# Mutational analysis of a minibinder against phosphoheptose isomerase

A threonine on a helix of phosphoheptose isomerase marks this site: four aromatic side chains of the starting 85-residue minibinder gather around it. All structures and binding effects described here are computed, not measured.

Target sequence: MNWQEKIAVHQAVFAQLGEQEATVEAMGAIIVRSLQSGGRIFMAGNGGSAADAQHFAAELTGRFVTERRPLAGIALTTDTSALTAIANDYGYDEVFARQLAGLAQAGDVFVGISTSGNSPNVLKALAVAQEKGVHTLGLSGRDGGKMATLCEHCLVVPSRITAHIQEAHIFAIHHLCALVDQAFPVSASES

Starting binder sequence: GKVLSPEDKEAARKIIKMLRRKKAILDREYDELAKEYYKAMREVKGDPKEQKKVRKFFLPFFIKLLRKLSRAQRIINKLQKEIAQ

A model of the two together, with the target as the first chain:
């Protein structure tokens, strides 16, 4: 596929994302309400989706576009000591679930990121979130996989190509970050 | 890890094959349950209160199937490590 063909496919995928506006807005509302209540937003994924999780968390602890106070975004993909210890002792399927079990509380949010919707370590973390009263949100692709049946809201990118799904995921992440920025205005004394 | 005899490695391989077949059956059961879930969700499209009830009804059944799939895979992983020794 040449450069122009990739652009055309990308545009076709994004045209279909317009149909999921209500889903993405509902995800944003849950994230905002949790943060306003002192909750934490956890996120996790594998490979390129691990980078997406870290990108999202950084936009919360830093900021996206508009100046605001730092907010509690925590990617479960960054502590290599935890990842390697859990993988070695319990298996790689447990690396996100065990961290979430130790850190999250009711009213927090977990955002699972899986282009297939079937990554076992993401699915196990979603099950833990359900048990703890943590809100479950998903960024998925293809047919949504098992993830879509486990999430309160799940964006399902209508593509089978991992790269195209991840492009749509970062687009959605930036939109969620914009909703968060809008919900946390800077006080007049700080501007 | 433990070192298995050739006979024990062959027995472990048979168990792995059986567990993979069990996982395939469980995956099909999951897919069938998912079809029922999506049918129910379509019947209540546009009604957030009813959608929440449908999700609450189905969620325990999805979690139960996921746990069965996870247990089967955990046993497969353990046996594969023992065979590789």

That threonine, target T149, meets Y30, Y37 and Y38 from binder helix 1 and F62 from helix 2. Each trial mutates the best design so far and is compared with it.

## 1. L59F + F62Y

L59F + F62Y sharply lowers predicted affinity. In the starting design, binder L59 lies against target Q130 and L150, while F62, a turn along helix 2, touches target T149. The variant cannot be placed reliably on the target. Both side chains grow, so crowding is plausible, but neither mutation is tested alone.

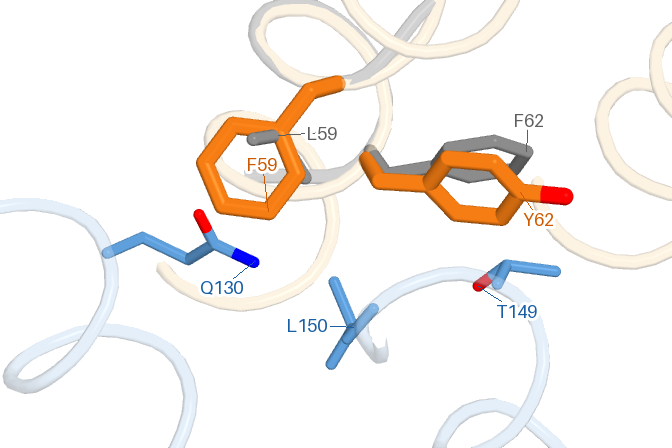
L59F + F62Y overlaid on the earlier pose near target Q130, T149 and L150, with old side chains gray, new ones orange and target residues blue. Here and below, any dashes link polar atoms that lie close in one sampled model; the discussion ignores those that don't recur across predictions.

## 2. F62Y + R74Q

Owing to F62Y + R74Q, the modelled complex weakens greatly and has no dependable arrangement. On helix 2, R74Q removes a positive charge near target K124, which should ease repulsion, while F62Y adds a hydroxyl to a ring contacting target T149. Burying that hydroxyl could be costly, although its effect is not isolated.

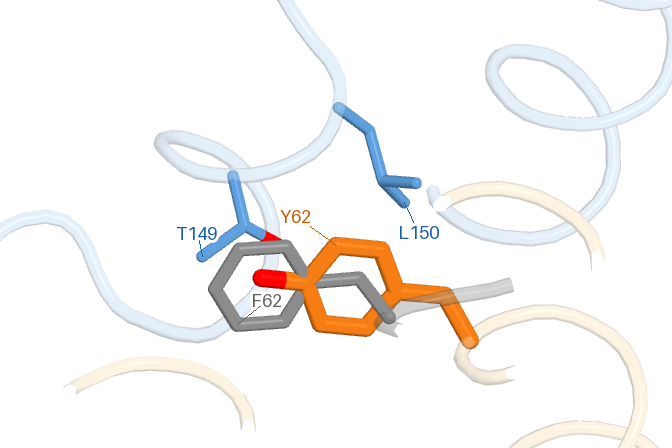
F62Y beside target T149 and L150.

## 3. Y30T

Y30T, in binder helix 1, is predicted to strongly disfavor binding. The tyrosine rests against target K146 and hydrogen-bonds to T149; with threonine, no convincing complex emerges. This short, branched side chain probably cannot replace the broad surface that a ring offers to the lysine's hydrocarbon stem.

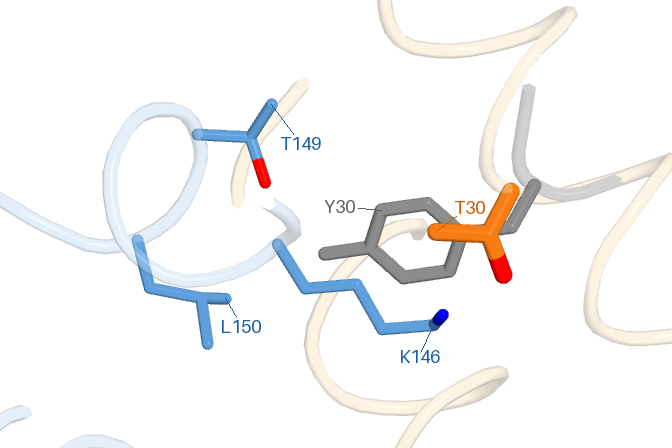
Y30T overlaid on the earlier pose, with target K146, T149 and L150.

## 4. R55V + L59N

Predicted binding after R55V + L59N deteriorates severely, leaving the binder's position uncertain. R55, on helix 2, originally touches target E152 and hydrogen-bonds to the backbone of C151, a bond that valine's side chain cannot make. L59N puts a polar amide where leucine met target Q130 and L150. Either change could account for the loss.

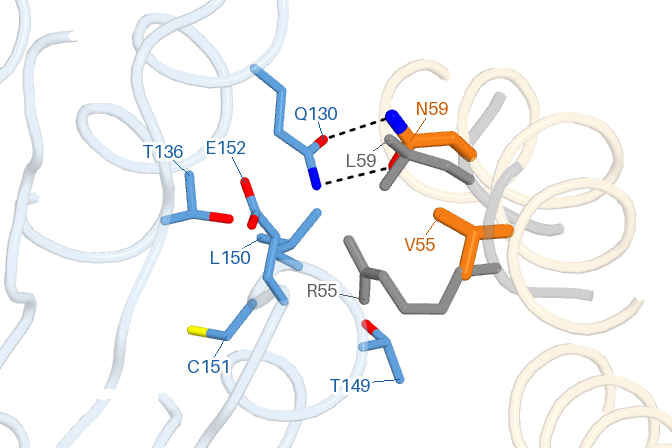
R55V + L59N near target Q130, L150, C151 and E152.

## 5. Y30D

Y30D greatly reduces computed affinity, and no trustworthy bound structure results. Aspartate might seem a natural partner for target K146, but binder D27 already forms a salt bridge with that lysine. As with threonine, the likely problem is losing the ring that spans target K146 and T149.

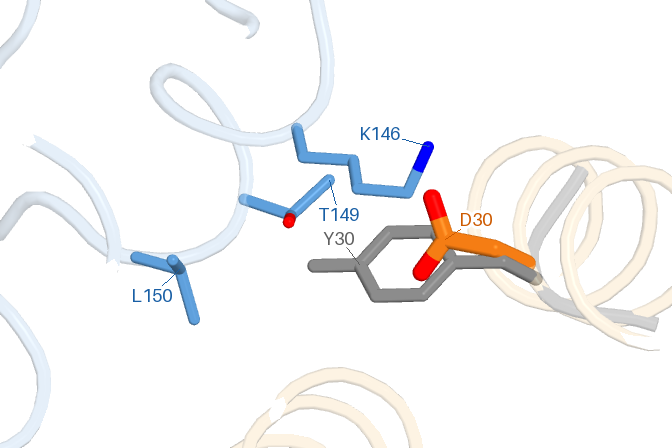
Y30D superimposed on the earlier pose, with target K146, T149 and L150.

## 6. Y38F + R55S

With Y38F + R55S, the predicted complex becomes much weaker and its geometry unresolved. Y38F keeps the helix 1 ring that contacts target T149, removing only its hydroxyl. R55S shortens the side chain that reaches target C151 and E152. The latter is the larger chemical change, but this trial cannot apportion the cost.

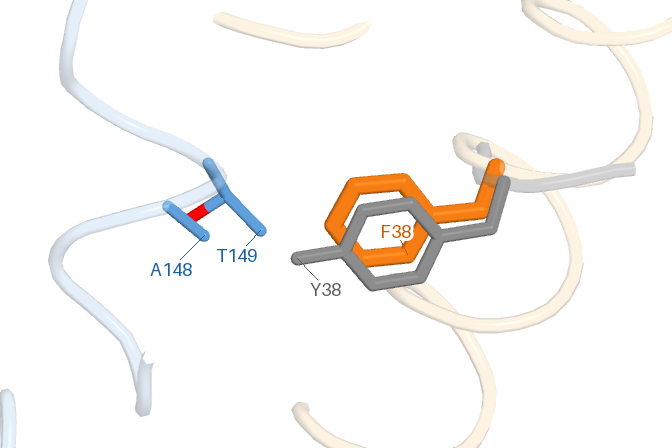
Y38F beside target A148 and T149.

## 7. Y30L + L59Y

Y30L + L59Y, spanning both binder helices, is expected to disfavor binding heavily. The binder gives up a ring against target K146 and gains one where leucine adjoined target Q130 and L150. New contacts cannot be assigned with confidence. Leucine may cover too little at the first position, or tyrosine may be too bulky at the second.

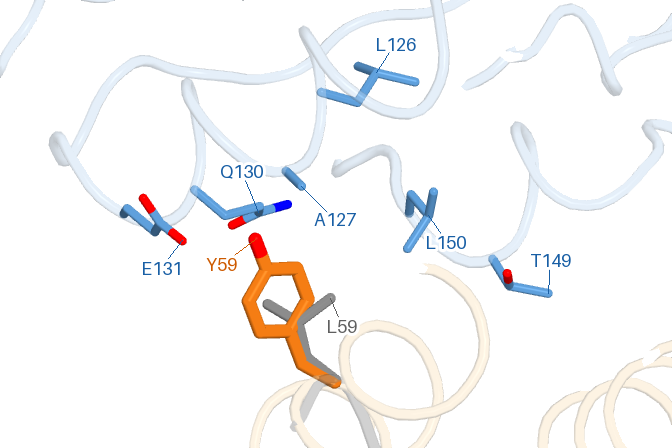
L59Y overlaid on the earlier pose, near target A127, Q130, E131 and L150.

## 8. I63L + N77W

Modelled binding after I63L + N77W improves, and both mutations are carried forward. On helix 2, I63 touches only target A127, whereas leucine also reaches Q130 and L150. Binder N77 has no consistent partner, but tryptophan settles against target Y90 and G91. A hydrogen bond from binder S70 to target K124 disappears. Broader packing presumably outweighs that loss, though the gain belongs to the pair.

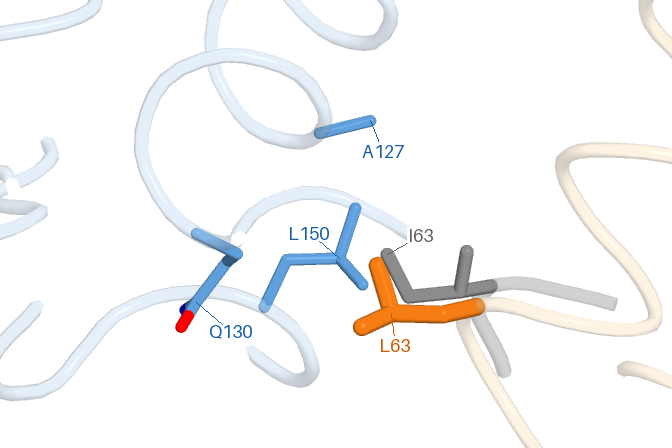
I63L with target A127, Q130 and L150.

## 9. D27N + Y30M

D27N + Y30M cuts predicted affinity steeply, and the binder finds no well-defined placement. Asparagine lacks the charge behind the salt bridge from binder D27 to target K146. Flexible methionine replaces the ring that rests on the same lysine and hydrogen-bonds to target T149. Together, the mutations probably loosen the hold of helix 1 on this patch.

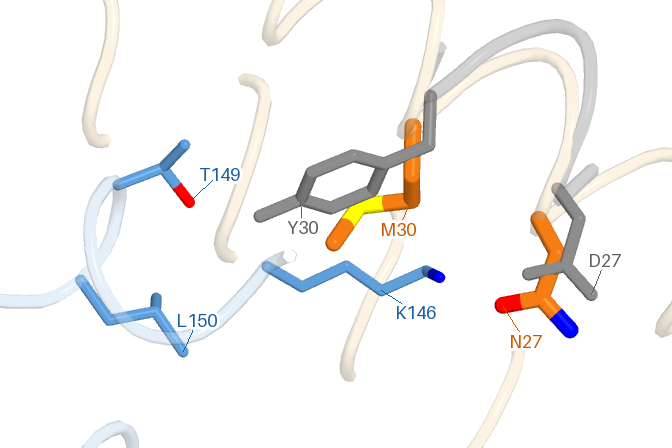
D27N + Y30M with target K146, T149 and L150.

## 10. L66N + Q73N

Owing to L66N + Q73N, the computed complex weakens drastically, with no reliable structure to inspect. On helix 2, L66 makes a hydrophobic contact with target L123, whereas Q73 only grazes target D93. Asparagine is a poor match for a leucine surface and a weak helix former, so both packing and helix stability may suffer.

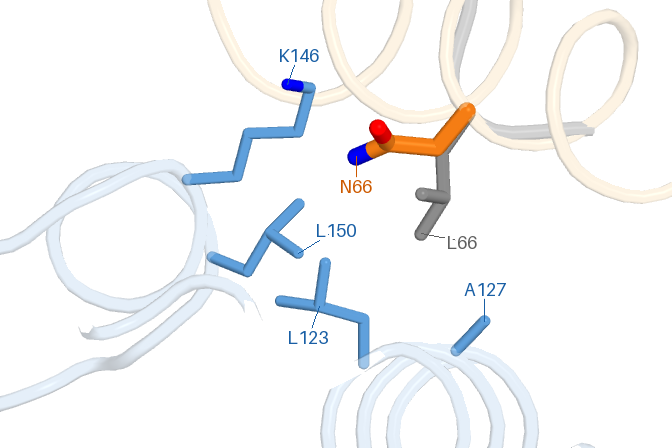
L66N superimposed on the earlier pose, with target L123, A127, K146 and L150.

## 11. Y30W

Y30W, in binder helix 1, is predicted to favor binding and joins the best design so far. Tryptophan preserves the contact with target K146 and the hydrogen bond to T149, and extends to L150. Elsewhere, binder S70 comes to touch target K124. The larger ring system probably covers this patch more fully, consistent with the poor showing of the non-aromatic replacements.

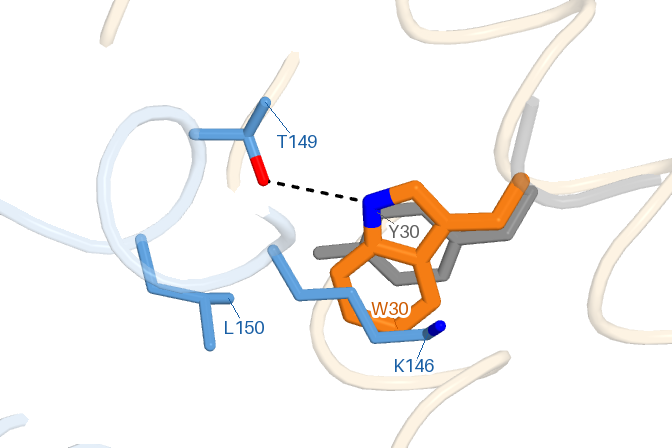
Y30W with target K146, T149 and L150.

## 12. R55H + R74D

Predicted binding after R55H + R74D improves, and both helix 2 mutations are retained. In the design entering this trial, R55 touches target E152 and hydrogen-bonds to its backbone. Histidine instead lies against target L150 and bonds to the backbone of C151. Binder R74, by now salt-bridged to target E94, gives way to an aspartate that pairs with target K124, despite the like charge of E94 nearby.

Binder W30 loses its hydrogen bond to target T149, and binder S70 its contact with target K124. The new packing and charge pairing apparently compensate, but their contributions cannot be separated.

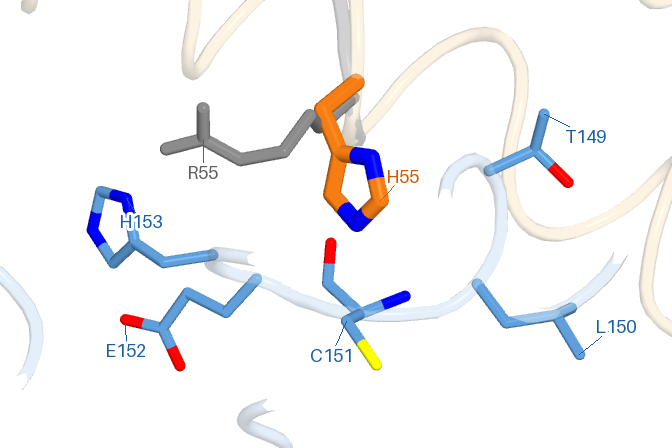
R55H near target L150, C151 and E152.

## 13. L59F + D74S

L59F + D74S lowers computed affinity by a wide margin. Phenylalanine meets the same target residues as leucine, Q130 and L150, but neighboring binder L63 loses touch with Q130. Serine forfeits the salt bridge to target K124 and finds no lasting partner. A new salt bridge between binder R67 and target E131 does not rescue the variant. Crowding by the ring, the lost charge pair, or both may be responsible.

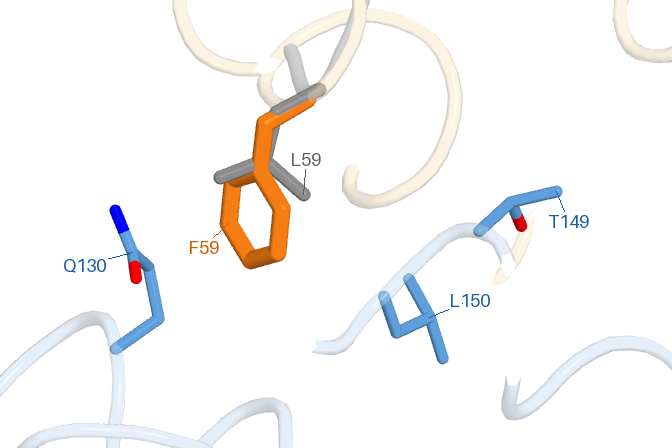
L59F with target Q130, T149 and L150.

## 14. W30E + H55R

With W30E + H55R, the modelled complex weakens greatly and its orientation becomes uncertain. Glutamate replaces the ring covering target K146 and L150, and arginine replaces the histidine engaging target L150 and C151. Because earlier designs accommodate R55, losing the aromatic at position 30 is the likelier cause.

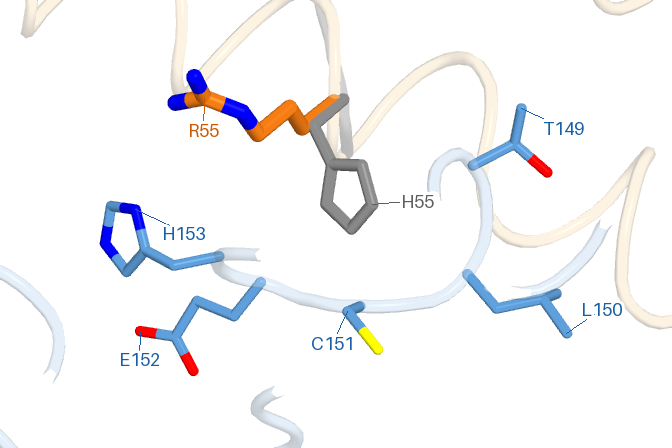
H55R overlaid on the earlier pose, near target L150, C151 and E152.

## 15. D74M + W77R

D74M + W77R, in binder helix 2, is predicted to disfavor binding. Methionine gives up the salt bridge to target K124 and makes no persistent contact. Arginine trades tryptophan's packing against target Y90 and G91 for a salt bridge with target D93. One new charge pair seemingly does not repay the two lost interactions.

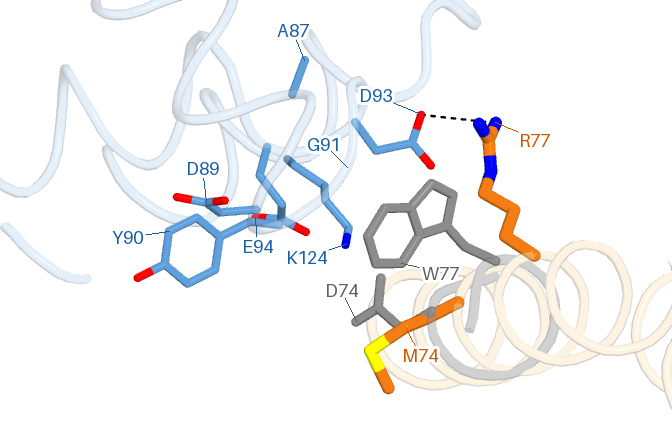
D74M + W77R near target Y90, G91, D93, E94 and K124.

## The resulting design and its interface

The best design overall comes from trial 12 and carries Y30W + R55H + I63L + R74D + N77W. It is predicted to bind far better than the starting design, and its interface is modelled with confidence.

Final binder sequence: GKVLSPEDKEAARKIIKMLRRKKAILDREWDELAKEYYKAMREVKGDPKEQKKVHKFFLPFFLKLLRKLSRAQDIIWKLQKEIAQ

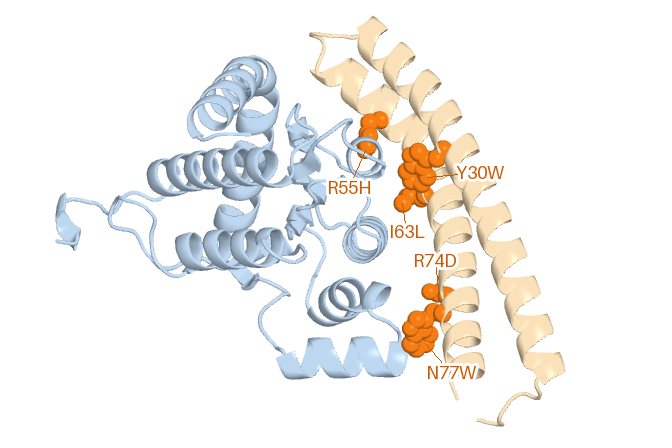
The whole final complex, with the target pale blue, the binder pale orange and side chains that differ from the start as orange spheres.

The predictions favor aromatic coverage of target K146, T149 and L150. The clearest preference is for a large ring at binder position 30, where single mutations place tryptophan above tyrosine, and both far above threonine or aspartate. Binder Y37, Y38 and F62 surround target T149, and binder D27 pairs with target K146, although none of these is tested alone.

Along helix 2, the favored design uses leucines at 59, 63 and 66 against target L123, A127, Q130 and L150. On one side of them, binder H55 combines packing with a hydrogen bond to the target backbone. On the other, binder D74 pairs with target K124 and binder W77 covers target Y90 and G91. These preferences all rest on paired mutations. Further contacts link binder L69, Q73 and K81 to target K146, D93 and N88, respectively.

The predictions argue against non-aromatic residues at binder position 30 and, more tentatively, against rings at 59, tyrosine at 62, short side chains at 55 and asparagine in place of the packing leucines. Nor do they favor the variants that gain a salt bridge while surrendering both an existing one and nearby packing.